Biochemist: The target is the cystatin cpi-1 from Brugia malayi: REIRLSRATYNEDDEEIQEVAEKAMEQVNDQTRYRNLYKLVRVISAQTQVVAGIKYYLTILAAPTTCRKGAVGMNPMKCTIDSSKPTKQFKIEVWSAPWQNTFKVTLT

The starting binder is this nanobody: EVQLVESGGGLVQPGRSLTLSCAASGFPFSKYSMGWYRQAPGKQRELVAAIQRDMPEYADSVKGRFTISRDNAKNSIYLQMNSLRPEDTALYYCAAKHPVTLIGYWGQGTQVTVSS

Predicted complex (target, then binder):
């Protein structure tokens, strides 16, 4: 069989990629054990793959904020970056299957 | 107000072709995943084809016969249905879903009947 599922390289500044990455941070924060919320700084690389829906393979840069997890009104975008702490890269897979009501983030 | 208006359905003989159209309004069309579903009598609604940006996908039962396309300038999607079979008989729905928020909209449907 010569046909394979392939990933397409995507412009990391693309509006869709930015929106996906920002939404994915909710689940990144839920799946990590840091005490403070991390917020998206930028997308380093993006690839997509057509499946049932689209799978995004993102390398993102995120920064810790001064907001602690569990704080009321936990919107990372409203939190101030804690510049005394280093940024961190995450490699994530995001499966967006809107026809299955699915938006699922997996840290890799 | 969001509207999805399907057209192009009808009665056709097996082996023939039809083109369905869906005109959309009331939402930022280019940001949404667009798709075609169908529902045959007594069956559950099933995804036939979808297109997110320029990336189409198809149900296995229609691959090679059906082609989805979108025209962002006209806020429209199309389904070209070739080599139609009686099992393609169904009510065909245009649908939109935001790939991040999962907010979705449905059309009223257009009937496709494939019969001798």
């Amino acid at each position: 069989r010569e046909i394979r599922l392939s990933r397409a390289t995507y412009n990391e500044d693309d509006e869709e990629i930015q929106e996906v990455a920002e939404k994915a941070m909710e689940q990144v924060n839920d799946q990590t054990r840091y005490r403070n919320l991390y917020k998206l700084v930028r997308v380093i690389s993006a690839q997509t793959q057509v499946v049932a829906g689209i799978k995004y393979y993102l390398t993102i840069l995120a920064a810790p904020t001064t907001c602690r997890k569990g704080a009321v009104g936990m919107n990372p975008m409203k939190c101030t970056i804690d510049s005394s702490k280093p940024t961190k890269q995450f490699k994530i897979e995001v499966w967006s299957a809107p026809w299955q009501n699915t938006f699922k983030v997996t840290l890799t | 107000e969001v509207q999805l208006v399907e057209s192009g359905g009808g009665l056709v003989q097996p082996g023939r072709s039809l083109t369905l159209s869906c005109a959309a309004s009331g939402f930022p069309f280019s940001k949404y995943s667009m798709g075609w579903y169908r529902q045959a009598p007594g069956k559950q609604r099933e995804l036939v084809a979808a297109i997110q940006r320029d990336m189409p996908e198809y149900a296995d039962s229609v691959k090679g016969r059906f082609t989805i396309s979108r025209d962002n300038a006209k806020n429209s999607i199309y389904l070209q249905m070739n080599s139609l079979r009686p099992e393609d008989t169904a009510l065909y729905y245009c649908a939109a879903k935001h790939p991040v928020t999962l907010i979705g909209y449905w059309g009223q449907g257009t009937q496709v009947t494939v019969s001798s």

Where do they meet?

Structural biologist: Across a helix, strands and loops of the target. Numbering each chain sequentially, rather than by an antibody scheme, the target offers an acidic patch at Asp14, Glu15, Glu16 and Glu19, nonpolar surface around Ile54, and a loop bearing Pro98 and Trp99. That tryptophan rests against binder Ser33, Tyr37, Leu47 and Ala50. All structures and effects on binding here are computed from a model's assessment of the interface, not measured.

Biochemist: What does K97R do in the binder's CDR3?

Structural biologist: The calculation disfavors it. Like lysine, arginine hydrogen-bonds to target Asn101 and the Pro98 backbone, and it also reaches Trp99. Some CDR2 packing shifts, but the contacts offer no clear explanation.

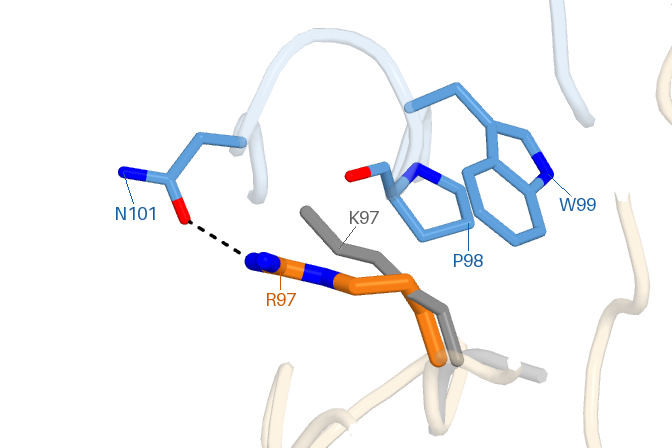
K97R beside target Pro98, Trp99 and Asn101, with the old side chain gray, the new one orange and target residues blue. Here and below, any dashes link polar atoms that lie close in one sampled model; the text goes by what most predictions agree on, which may be fewer bonds.

Biochemist: And P56A/K97R?

Structural biologist: That mutant is probably disfavored. Binder Pro56 only grazes target Val50, and alanine makes no lasting contact. Arg97 keeps lysine's hydrogen bonds, but binder Ser33 and Tyr37 lose their packing against target Trp99, which may be the cost.

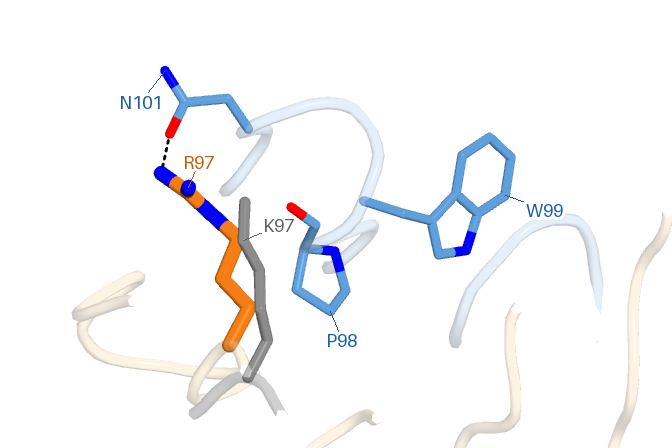
K97R with target Pro98, Trp99 and Asn101.

Biochemist: What about E57Q/K97R/P99V?

Structural biologist: It is disfavored. All three positions keep their hydrogen bonds, and Gln57 adds packing against target Ala52 and Trp99. However, binder Val100 loses touch with target Val20 and Phe103. That nonpolar loss could matter, though no single substitution can be blamed.

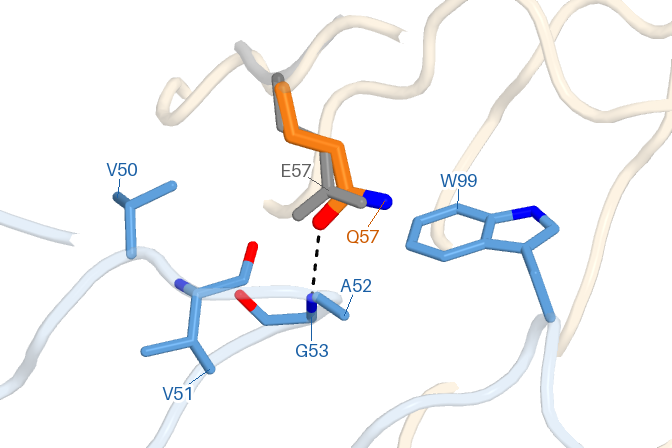
E57Q with target Val50, Val51, Ala52, Gly53 and Trp99.

Biochemist: How does K97M/P99L fare?

Structural biologist: About level with the start. Met97 lies against target Pro98 and Trp99 but cannot make lysine's hydrogen bonds. Binder Leu99 gains contact with target Glu16, and binder Lys31 gains a salt bridge to Glu19. Gains and losses may cancel.

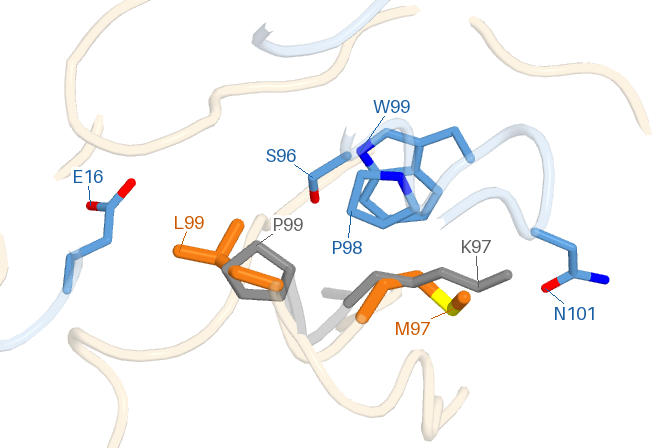
K97M/P99L with target Glu16, Ser96, Pro98, Trp99 and Asn101.

Biochemist: And P99I?

Structural biologist: The calculation favors it, making it the best design so far. Isoleucine keeps the backbone hydrogen bond to target Ser96 and adds packing against Glu16. Binder Lys31 also pairs with target Glu19, and binder Ser33 meets target Pro98. The branched side chain plausibly fits this setting better than proline's compact ring.

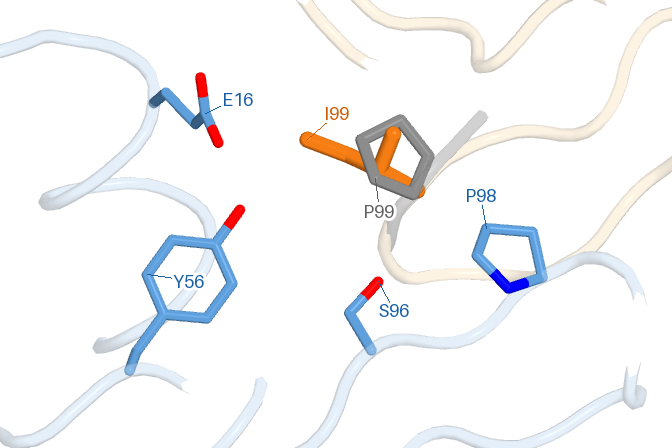
P99I with target Glu16, Tyr56, Ser96 and Pro98.

Biochemist: With Ile99 carried forward, what does R53H do?

Structural biologist: It is probably disfavored. In CDR2, Arg53 forms salt bridges with target Asp14 and Glu16 and a hydrogen bond with Tyr10. Histidine engages only Glu16. Being shorter and mostly neutral, it seems a poorer partner for the acidic patch.

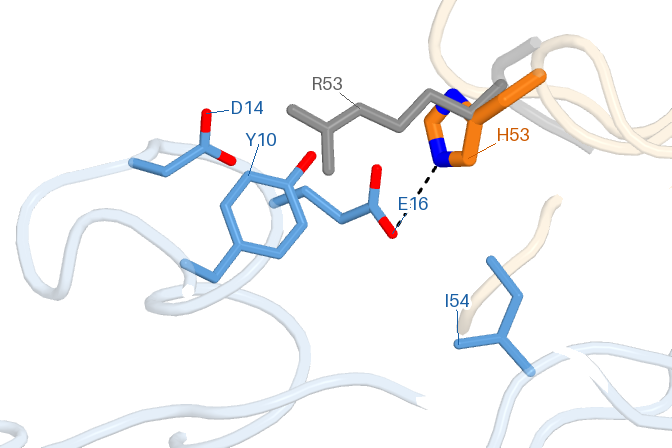
R53H with target Tyr10, Asp14, Glu16 and Ile54.

Biochemist: What about S30V/Q52H?

Structural biologist: This pair is favored, and both substitutions join the best design so far. Binder Gln52 touches target Ile54 and Pro98 and hydrogen-bonds to Ser96, whereas histidine lies against Glu16 and hydrogen-bonds there. Position 30 makes no stable contact either way, so His52 is the likelier contributor, although it is not tested alone.

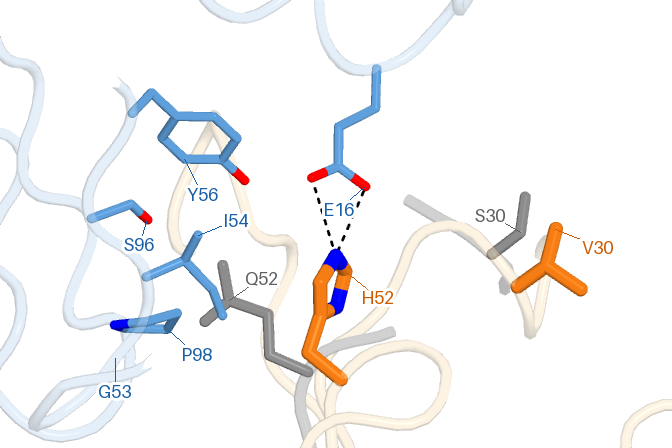
S30V/Q52H with target Glu16, Gly53, Ile54, Tyr56, Ser96 and Pro98.

Biochemist: How does E57Q/K97R do on that background?

Structural biologist: The calculation sees little difference. Gln57 preserves the hydrogen bond to the target's Gly53 backbone, which needs no negative charge, and Arg97 reproduces lysine's contacts. Neither is kept.

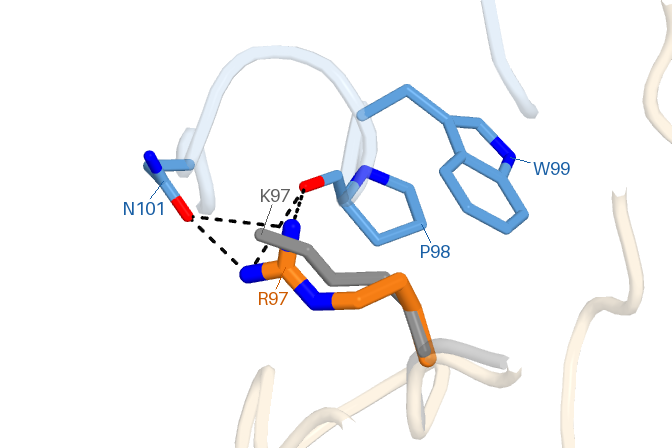
K97R with target Pro98, Trp99 and Asn101.

Biochemist: And V30S/I99P/V100I?

Structural biologist: It comes out about even and is not adopted. Restoring binder Pro99 gives up packing against target Glu16, Ser96 and Pro98, while Ser30 stays out of contact. Binder Ile100 touches the same residues as valine. Its extra bulk might offset the loss, but the effects cannot be separated.

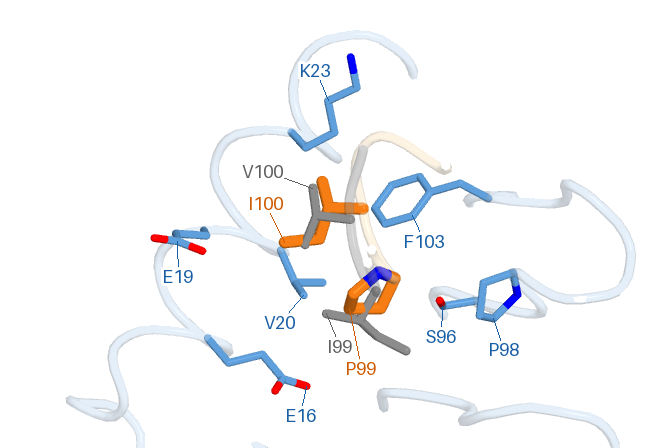
I99P/V100I with target Glu16, Glu19, Val20, Lys23, Ser96, Pro98 and Phe103.

Biochemist: What does K97R alone do now?

Structural biologist: It is essentially neutral, so lysine stays. The local contacts are the same, and new ones at target Arg1 bring no net benefit. Since this substitution is disfavored in the starting design, its effect appears to depend on context.

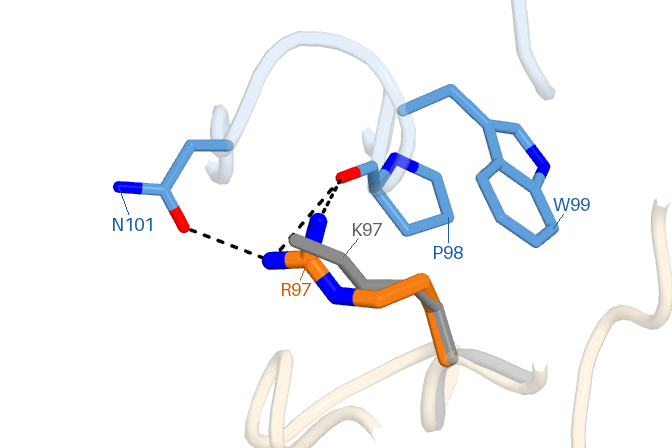
K97R with target Pro98, Trp99 and Asn101.

Biochemist: What happens with S33Y/H98R?

Structural biologist: The calculation strongly disfavors it. Binder Arg98 gains a salt bridge to target Glu19, which histidine only brushes, but binder Lys31 loses its own. Tyr33 lies against target Pro98 and Trp99 without serine's hydrogen bond, and binder Ala50 loses contact with that tryptophan. The large ring may crowd the pocket around it.

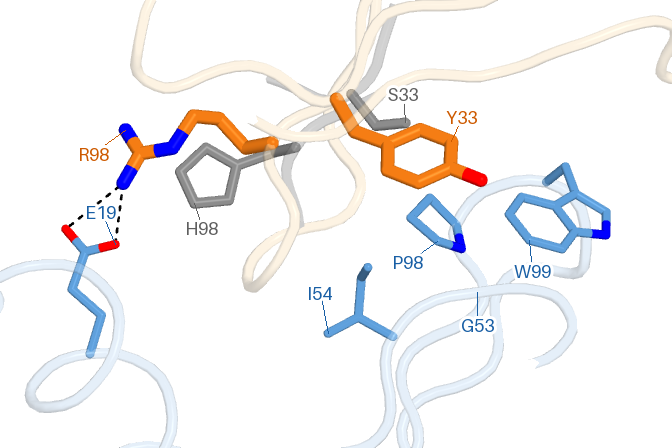
S33Y/H98R with target Glu19, Gly53, Ile54, Pro98 and Trp99.

Biochemist: And K31R/A96G/V100F?

Structural biologist: That mutant is favored and becomes the best design so far. In CDR1, Arg31 retains the salt bridges to target Glu15 and Glu19 and adds packing against Glu16 and Glu19. Binder Phe100 meets target Glu19, Val20, Lys23 and Phe103, as valine does, perhaps covering them more fully. Binder position 96 only skims target Trp99 before and after. The credit belongs to the three together.

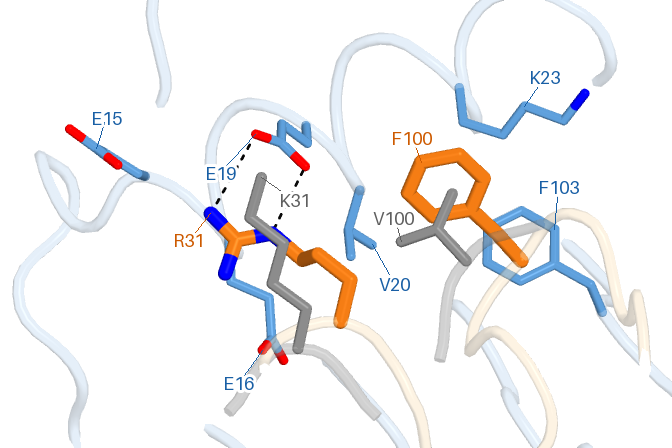
K31R/V100F with target Glu15, Glu16, Glu19, Val20, Lys23 and Phe103.

Biochemist: From there, what about E57L/I99M?

Structural biologist: It is heavily disfavored. Leu57 cannot make the side-chain hydrogen bond to target Gly53 and drops out of contact. Binder Met99 settles against target Ile54 and Pro98 instead of Glu16, and binder His52 also loses Glu16. Either disruption could contribute.

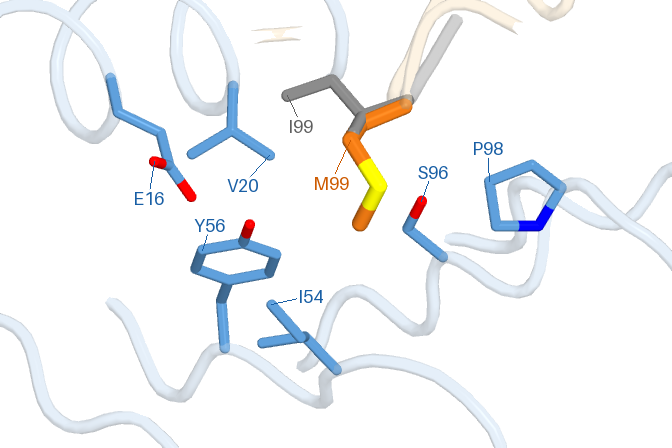
I99M with target Glu16, Val20, Ile54, Tyr56, Ser96 and Pro98.

Biochemist: How does R31K/S33A fare?

Structural biologist: The calculation disfavors the pair. Lys31 keeps the salt bridge to target Glu19 but lacks arginine's packing and its bridge to Glu15. Ala33 still touches target Trp99, but has no hydroxyl to hydrogen-bond with it. Both losses plausibly count.

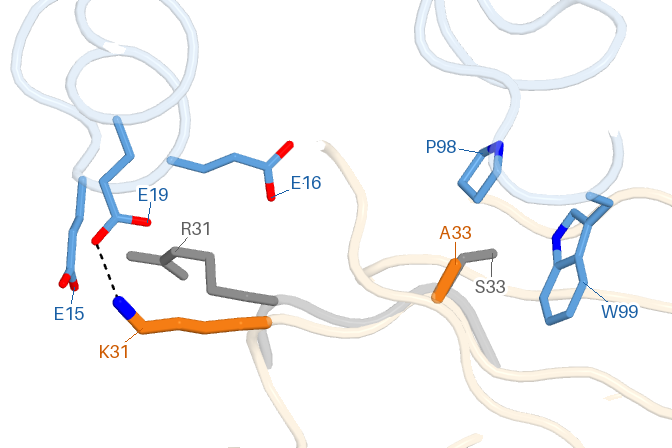
R31K/S33A with target Glu15, Glu16, Glu19, Pro98 and Trp99.

Biochemist: And S33V/G35I/I99M?

Structural biologist: It is disfavored by a wide margin. Binder Val33 and Ile35 both press against target Trp99, but serine's hydrogen bond is gone. Binder Met99 again leaves target Glu16, as does the packing from binder Arg31 and His52. Added nonpolar contact apparently cannot compensate, and may crowd the tryptophan.

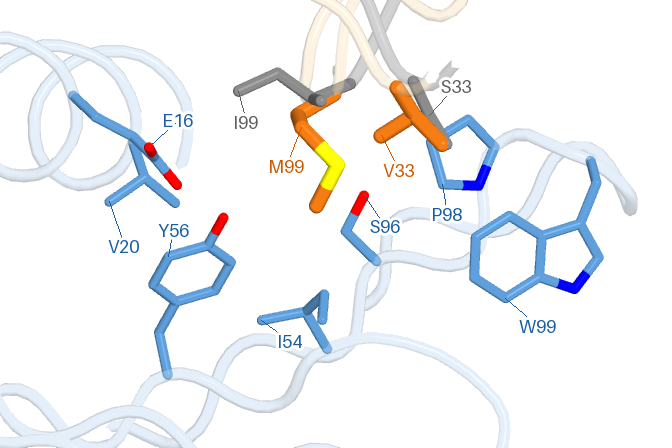
S33V/I99M with target Glu16, Val20, Ile54, Tyr56, Ser96, Pro98 and Trp99.

Biochemist: What does R53I do?

Structural biologist: The calculation strongly disfavors it. Isoleucine touches target Ile54 but gives up Tyr10 and the salt bridges to Asp14 and Glu16. Binder His52 loses its hold on Glu16 too. Together with R53H, this suggests that the position needs arginine's reach and positive charge.

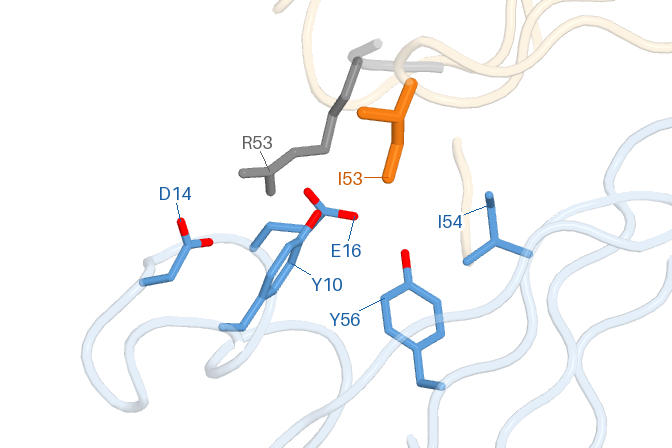
R53I with target Tyr10, Asp14, Glu16, Ile54 and Tyr56.

Biochemist: Which design is best overall?

Structural biologist: The one carrying S30V/K31R/Q52H/A96G/P99I/V100F. It is strongly favored over the start, and its interface is predicted with confidence: EVQLVESGGGLVQPGRSLTLSCAASGFPFVRYSMGWYRQAPGKQRELVAAIHRDMPEYADSVKGRFTISRDNAKNSIYLQMNSLRPEDTALYYCAGKHIFTLIGYWGQGTQVTVSS

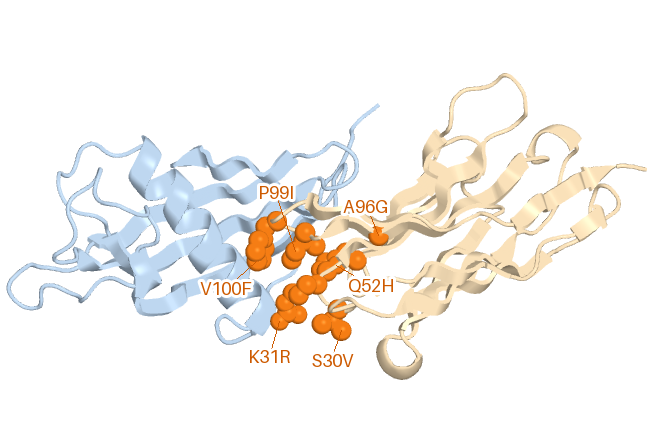
The final complex, with the target pale blue, the binder pale orange and side chains that differ from the start as orange spheres.

Biochemist: So what does this target want from a binder?

Structural biologist: The predictions favor long, positive side chains facing its acidic patch, with binder Arg53 the best supported and Arg31 part of a favored combination. Target Glu16 looks central, since both arginines, His52 and Ile99 of the binder converge on it. Nearby, a nonpolar side chain at binder position 100, phenylalanine in the best design, covers target Val20 and Phe103.

They also favor a pocket for target Trp99 that keeps the binder's small, hydrogen-bonding Ser33 alongside Tyr37, Leu47 and Ala50. Polar side chains at binder positions 57 and 97 reach the target's backbone, though arginine at 97 shows no advantage over lysine.

They argue most directly against replacing binder Arg53 with a shorter, uncharged residue. Extra bulk at binder positions 33 and 35, leucine at 57, arginine at 98 and methionine at 99 also look worth avoiding, although each appears only alongside other substitutions.